The target was a thiaminase-2/PQQC domain-containing protein from Pentapetalae, a large group of flowering plants. Its site was a helical surface where nonpolar side chains lay among polar ones, many of them glutamates, and the binder was a 94-residue minibinder.

Target sequence: MQGQDYIFVRAFVPFVASLLLKAWKDSDDDSDVEVILGGIAALNDEISWFKREASKWSVSLSSIVPQKANLEYCRFLESITSPEVEYTVAVTAFWAIEAVYQESYAHCLSDGAKTPEELKETCQRWGNDGFGQYCHTLQNIANRRLEKSPEDIVLKAEAMVICVLEYEVEFWNMSRGET

Starting binder sequence: DDEIDKAFKELLKGGDSTLLMLMILIAYKRKAIENGDKELIEKAIKHKEEFAELIQKLIDDDDDDDDDESVNFIYKIFLRYAQKEIKILEEILK

Co-folded model of the target and the binder:
Amino acid sequence: MQGQDYIFVRAFVPFVASLLLKAWKDSDDDSDVEVILGGIAALNDEISWFKREASKWSVSLSSIVPQKANLEYCRFLESITSPEVEYTVAVTAFWAIEAVYQESYAHCLSDGAKTPEELKETCQRWGNDGFGQYCHTLQNIANRRLEKSPEDIVLKAEAMVICVLEYEVEFWNMSRGET
Amino acid sequence: DDEIDKAFKELLKGGDSTLLMLMILIAYKRKAIENGDKELIEKAIKHKEEFAELIQKLIDDDDDDDDDESVNFIYKIFLRYAQKEIKILEEILK
């Protein structure tokens, strides 16, 4: 599970970098750039954490083989780095990706969850209230942009959120040992 | 199956994990269609109807609290998706 998350994060960083460029060019609020920069800094911290965990368990990160669902999701991320994907569409996708992680890991911390002790740190990293506030900020950015957008952009963003959710379903099924 | 239904009902009670609910709805639809089981398809419709009711309530509550109107656009996307999915599943039942 954590090895697959590392592979995903390695693909996610270029997408967020492309989003930063889109925000720089097209955003109507300079605070969007600051929010996205914060997201990149958080991903850098996450990469460092994966490296420390791999060292602790004597696992080579370079030897981890991506599963099919992860490869497909990473290819999806590559497709939405395209300059032809509008900022509004890309930032909505970014929100959906982050919010799914936050909601999923917050649920793992909830009463009745049977989270193994070795996974509790991961759940706290992504399920905490601070990350929830960050996701709310991203939601507000997406909503602000969508409110100002023509119908065709709104429909693209809608389709993009559903695509993200479909890839996330496959990604989470992967973690349950399904092929 | 019972585990999926229980998880969905817990999320409905909380009301603030709408993306996770949508993921469950997507997974349940796939299972229902793959099995070709009309009872599962009917249950999938029921779950999507429950989700749509929650989203409509969230939209209505957000309109009353006029401090962040932009939140409604995301919920409207979710509502539109759920309604489209219900129509698709109803056609499959025919």

Every structure and effect described here came from computational prediction of the interface, not from measurement.

At the start, binder helix 2 laid Leu19, Leu22, Met23 and Ile26 across a patch that included target Trp95, Val100, Leu165 and Val169. Binder helix 4 covered the neighbouring surface, around target Asn143, Leu146, Glu158 and Ile162. Each mutant was made from the best design so far, called the incumbent, and compared with it.

## Mutant 1: position 73

Changing Phe73 to Met, in binder helix 4, was predicted to be beneficial. The phenylalanine had rested against target Leu146 and Glu147. Methionine kept both, reached target Val154, and made a backbone hydrogen bond to target Asn143, which also exchanged binder Ser70 for Asn72 as a hydrogen-bond partner. A flexible chain may have followed this surface better than a rigid ring. The mutant became the incumbent.

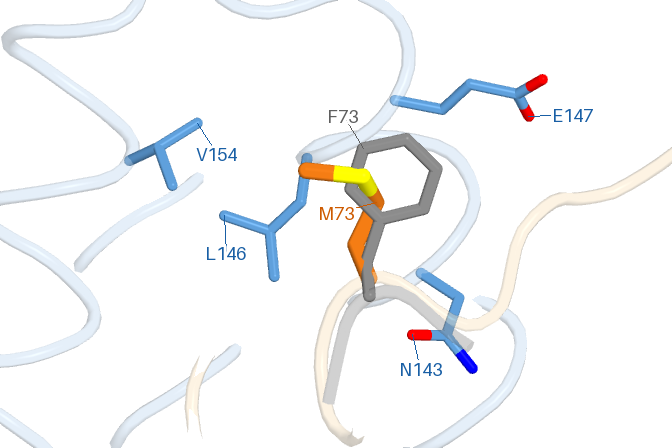
Phe73 to Met beside target Asn143, Leu146, Glu147 and Val154, with the old side chain gray, the new one orange and target residues blue. Each close-up shows one of several predicted models, with close polar atoms joined by dashes; the text counts only contacts that most of the models share.

## Mutant 2: position 27

With Ala27 changed to Asp in helix 2, the binder was predicted to bind more tightly. Alanine had only grazed target Val169, whereas aspartate settled against it. No salt bridge appeared, so the benefit may have come from the longer reach more than the charge. Asp27 was carried forward.

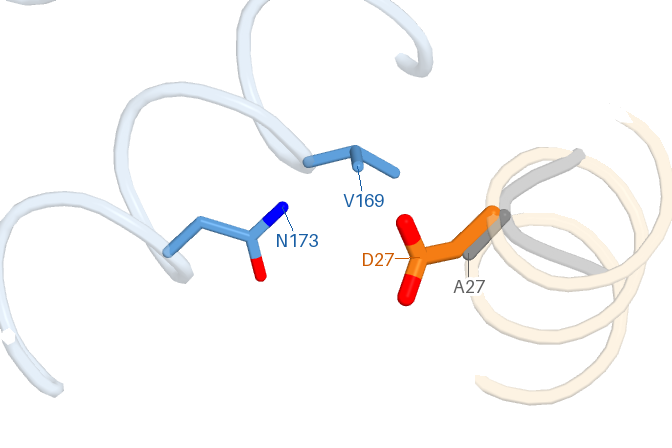
Ala27 to Asp, with target Val169 and Asn173.

## Mutant 3: position 16

Asp16 to Ser, in a binder loop, was predicted to be neutral. Both side chains made only glancing contact with target Glu103, which may explain why removing a negative charge near that glutamate brought no gain. Elsewhere, binder Ile77 lost contact with target Leu146 at no evident cost. The incumbent stayed.

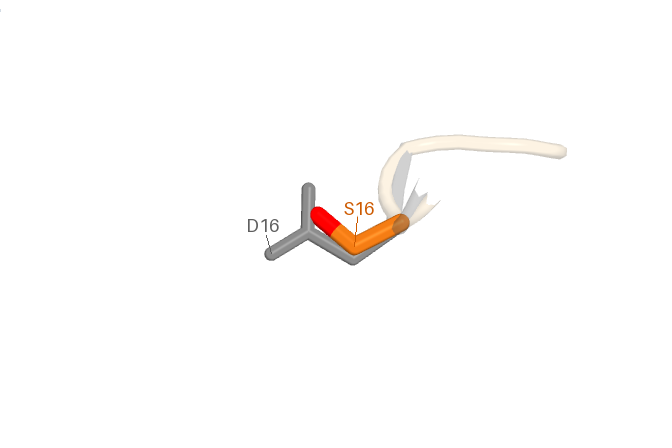
Asp16 to Ser, with no target residue near enough to be drawn.

## Mutant 4: positions 22 and 74

Leu22 to Arg in binder helix 2, together with Ile74 to Leu in helix 4, was expected to reduce affinity greatly. Arg22 still lay against target Leu165. Leu74 kept the isoleucine's contacts with target Trp95, Gln139 and Asn143, and added Leu146. Binder Phe78 gained target Val161, but binder Ile77 left Leu146 and binder Lys84 lost its salt bridge to target Glu158.

Placing a charge against a leucine can cost it favourable interactions with water, and the altered branching at position 74 may have shifted helix 4. Neither mutation was tested alone, so the loss could not be assigned. Both were dropped.

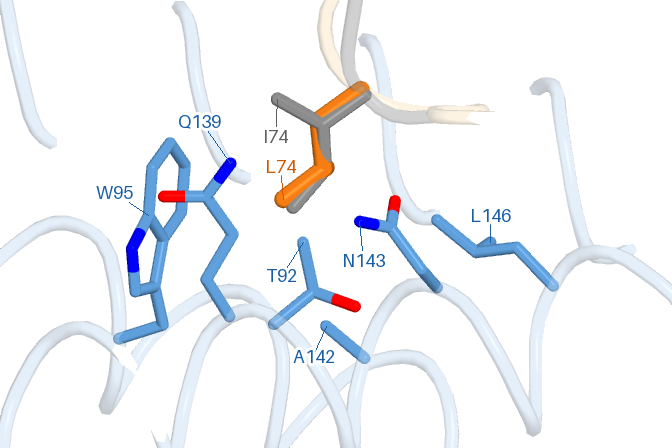
Ile74 to Leu among target Trp95, Gln139, Asn143 and Leu146.

## Mutant 5: positions 23 and 27

A binder carrying Met23 to Ile and Asp27 to Asn, both in helix 2, was predicted to bind more weakly. Methionine had spanned target Val100, Leu165, Glu168, Val169 and Trp172, and the shorter isoleucine kept all but Glu168. Asn27 touched Val169 as aspartate had, while binder Ile77 again parted from target Leu146. Either the lost reach at 23 or the lost charge at 27 could have been responsible. The incumbent was retained.

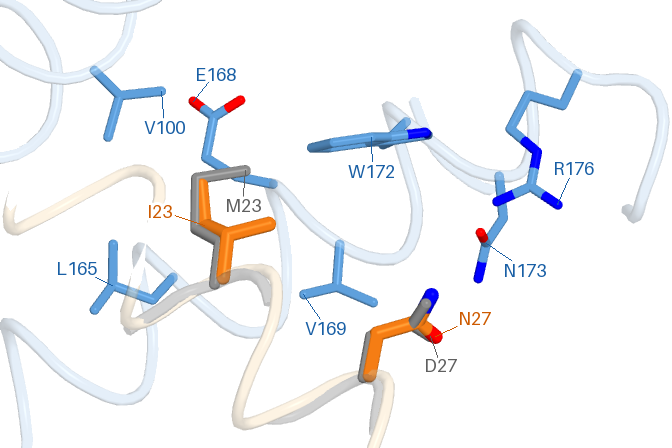
Met23 to Ile and Asp27 to Asn, with target Val100, Leu165, Glu168, Val169, Trp172 and Asn173.

## Mutant 6: positions 73 and 78

Reverting Met73 to Phe while changing Phe78 to Tyr, both in binder helix 4, was predicted to be strongly deleterious. Position 73 gave up target Val154 and its backbone hydrogen bond to target Asn143. Tyr78 stayed against target Trp95, but binder Ile77 lost target Leu146 and Val154, and binder Arg80 lost a salt bridge to target Glu151.

The reversal undid an earlier gain and probably contributed. The size of the loss suggested that a hydroxyl in the nonpolar surroundings of Trp95 was also unwelcome, though Tyr78 was never tested alone. Neither change was kept.

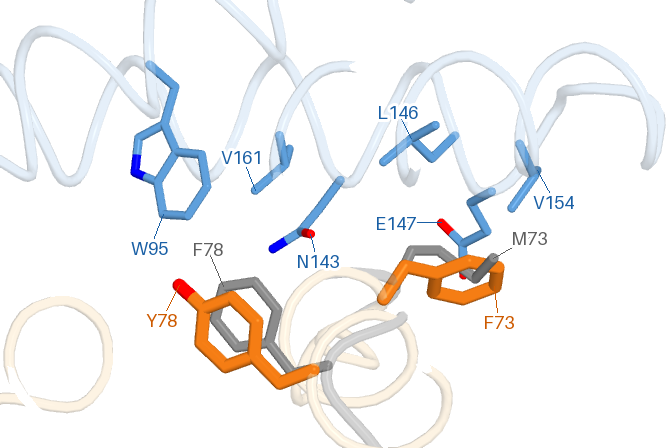
Met73 to Phe and Phe78 to Tyr, with target Trp95, Asn143, Leu146, Glu147, Val154 and Val161.

## Mutant 7: positions 7 and 81

Ala7 to Glu in binder helix 1, combined with Tyr81 to His in helix 4, was expected to enhance affinity. Alanine had made no lasting contact, and glutamate only brushed target His107. His81 rested on target Ile162 just as tyrosine had. The clearest difference lay elsewhere, in a new hydrogen bond from binder Asp27 to target Asn173.

A small adjustment of the whole binder may have helped, but the local contacts did not explain the gain or show which mutation supplied it. Both passed into the new incumbent.

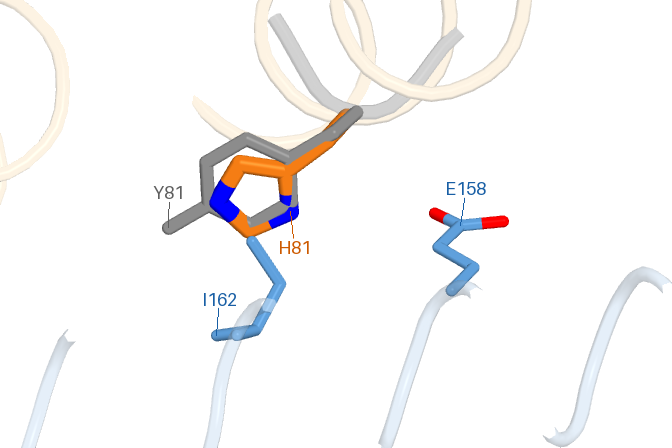
Tyr81 to His, with target Glu158 and Ile162.

## Mutant 8: positions 17 and 71

The binder loop mutations Ser17 to Glu and Val71 to Lys were together predicted to leave affinity about the same. Serine had scarcely reached target Glu103, while glutamate lay against target His107 and hydrogen-bonded to it. Lys71 traded the valine's contact with target Glu147 for a backbone hydrogen bond to target Asn143. In turn, binder Ser70 picked up Glu147 and binder Asn72 lost its bond to Asn143. Much of this amounted to swapping partners, and the mutant was not adopted.

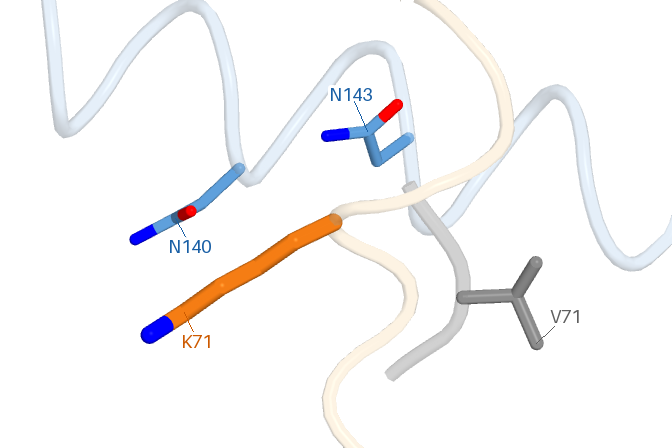
Val71 to Lys near target Asn140 and Asn143, with the old binder laid onto the new pose.

## Mutant 9: positions 4 and 23

Ile4 to Leu in binder helix 1, paired with Met23 to Ile, was predicted to be neutral. Position 4 went from no stable contact to a faint one with target Arg176. This time Ile23 kept all of methionine's partners, including target Glu168.

Position 23 therefore seemed to accept another sizeable nonpolar residue. That cast suspicion on Asn27 in mutant 5, although the differing backgrounds left the matter open. The incumbent kept Ile4 and Met23.

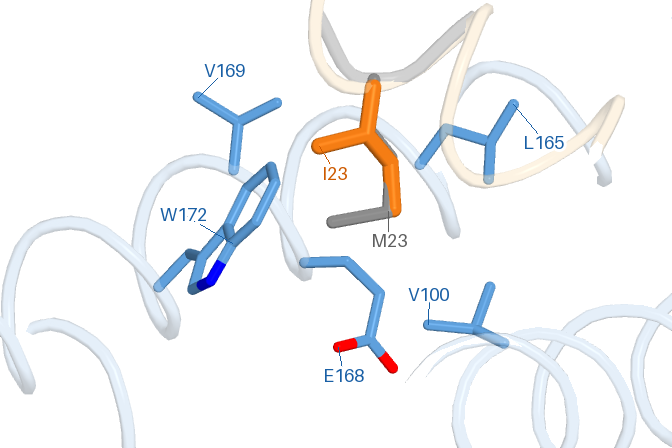
Met23 to Ile among target Val100, Leu165, Glu168, Val169 and Trp172.

## Mutant 10: position 80

After Arg80 was changed to Leu in helix 4, the binder was predicted to bind about as tightly as before. Arginine had formed salt bridges with target Glu151 and Glu158, whereas leucine made no persistent contact. Exposed salt bridges often contribute little, because water solvates the separate charges well, and that may have applied here. Arg80 remained.

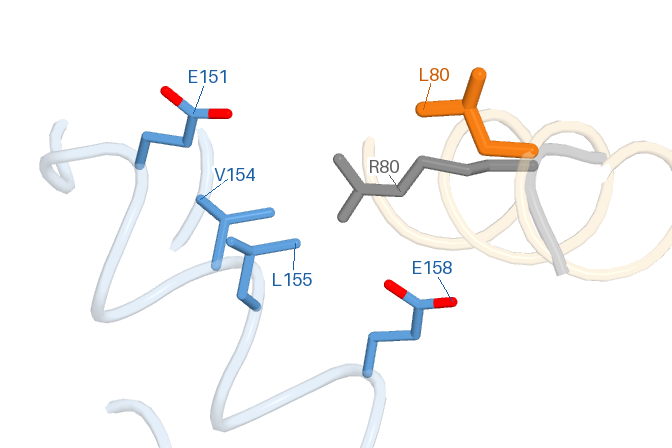
Arg80 to Leu, with target Glu151, Val154, Leu155 and Glu158.

## Mutant 11: position 17

On its own, binder Ser17 to Glu was expected neither to enhance nor to reduce affinity. The glutamate again replaced a marginal contact at target Glu103 with packing and a hydrogen bond at target His107. The cost of ordering a flexible side chain on a loop may have offset the new bond. The incumbent was unchanged.

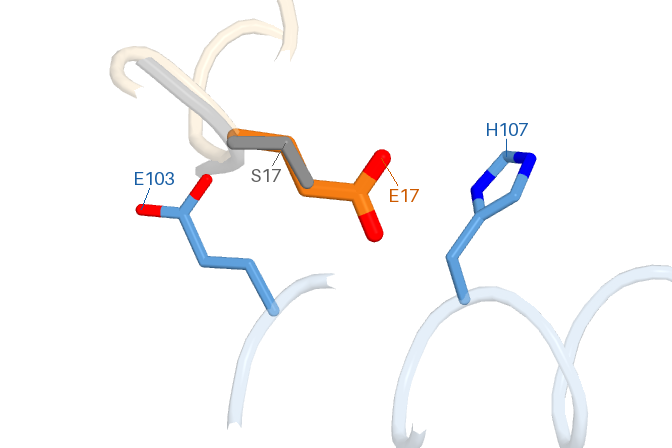
Ser17 to Glu, with target Glu103 and His107.

## Mutant 12: position 69

Glu69 to Val, in the binder loop before helix 4, was predicted to be neutral. In the starting design, Glu69 had sat near the like charge of target Glu147. In the incumbent it no longer engaged the target, and neither did valine, so there was probably little repulsion left to relieve. The mutation was set aside.

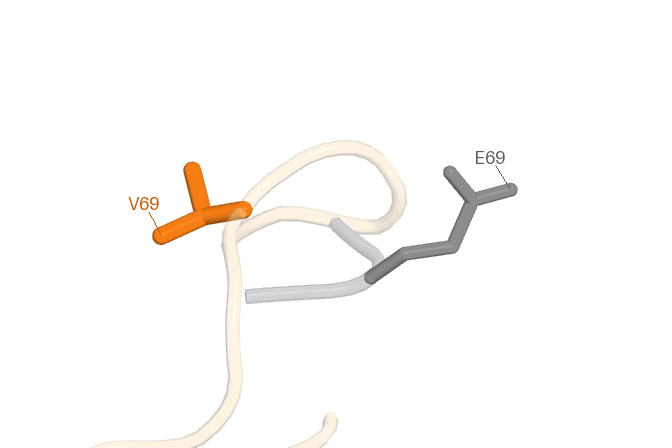
Glu69 to Val, with the old binder laid onto the new pose and no target residue close enough to draw.

## Mutant 13: position 23

Met23 to Gln, in binder helix 2, was expected to reduce affinity. Glutamine held on to target Val169 but lost Val100, Leu165, Glu168 and Trp172. Its neighbours were affected too: binder Leu19 and Leu20 lost packing against target Glu103 and Ser104, respectively, and binder Ile26 exchanged target Glu166 for Ile162.

Glutamine is about as long as methionine, and the shorter isoleucine had been tolerated in mutant 9. Polarity was thus a likelier cause than length, since an amide suits a largely nonpolar patch poorly. Met23 stayed.

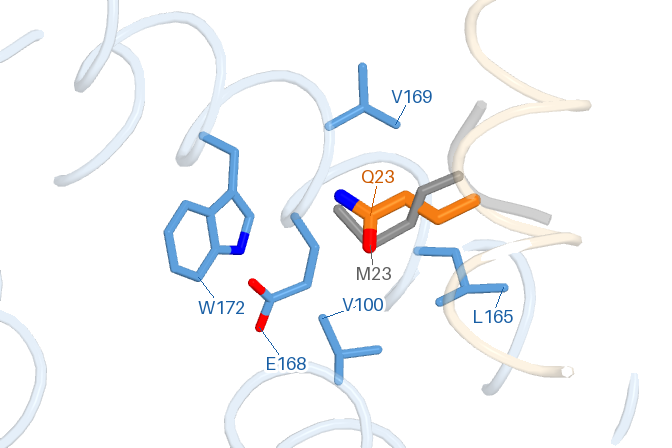
Met23 to Gln, with target Val100, Leu165, Glu168, Val169 and Trp172.

## Mutant 14: position 19

The mutant with Leu19 changed to Phe, in binder helix 2, was predicted to bind far more weakly. Phenylalanine touched the same target residues as leucine (Trp95, Ala96, Ala99, Val100, Glu103 and Leu165) and kept the backbone hydrogen bond to Glu103. However, binder Met23 lost Leu165, binder Val71 moved from target Glu147 to Gln139, and binder Ser70 replaced Asn72 in bonding to target Asn143.

The unchanged partners at position 19 could not explain the loss. The more distant changes suggested that the ring was too bulky for a snug pocket and displaced the binder. Leu19 was retained.

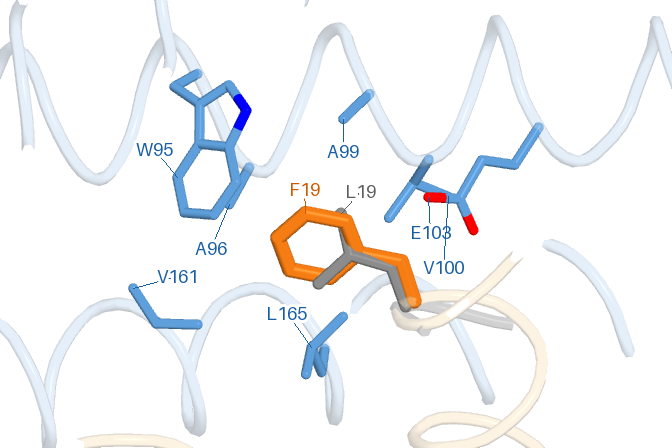
Leu19 to Phe among target Trp95, Ala96, Ala99, Val100, Glu103 and Leu165.

## Mutant 15: position 71

Taken alone, binder Val71 to Lys was predicted to be neutral. As in mutant 8, position 71 left target Glu147 and bonded through its backbone to target Asn143, while binder Ser70 took over Glu147 and binder Asn72 released Asn143. The loop apparently had comparable ways of meeting the same target residues. The incumbent stood.

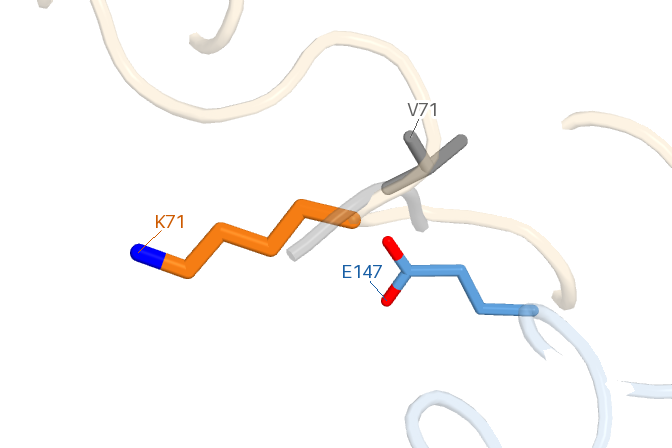
Val71 to Lys, with target Glu147.

## What the predictions favored

The best design was mutant 7, which carried Ala7 to Glu, Ala27 to Asp, Phe73 to Met and Tyr81 to His. It was predicted to bind far more tightly than the starting binder, and its interface was modelled with confidence.

Final binder sequence: DDEIDKEFKELLKGGDSTLLMLMILIDYKRKAIENGDKELIEKAIKHKEEFAELIQKLIDDDDDDDDDESVNMIYKIFLRHAQKEIKILEEILK

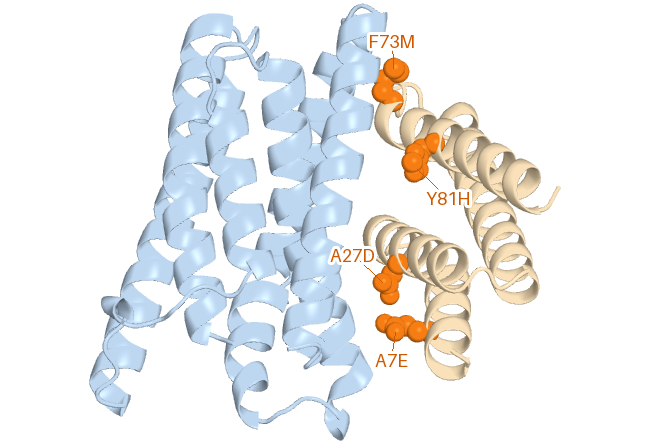
The whole final complex, with the target pale blue, the binder pale orange and the side chains that differ from the start as orange spheres.

On binder helix 2, the predictions favored nonpolar side chains of fitting size: leucine at 19, by target Trp95 and Ala99, and methionine or possibly isoleucine at 23, by target Val100 and Trp172. Binder Leu22 and Ile26 completed that face, and aspartate was preferred to alanine at 27, beside target Val169 and Asn173. On helix 4, they favored a flexible methionine at 73, reaching target Val154, alongside binder Ile74, Ile77 and Phe78. Binder Glu7 and His81 were supported only as a pair.

The predictions argued against an aromatic ring at binder position 19 or 73 and a polar amide at 23. Arg22 with Leu74, Ile23 with Asn27, and Phe73 with Tyr78 were disfavored as combinations. The loop substitutions and the Arg80 salt bridges made little difference, so this target appeared to reward closely fitted nonpolar packing along the two helices more than extra polar contacts at the rim.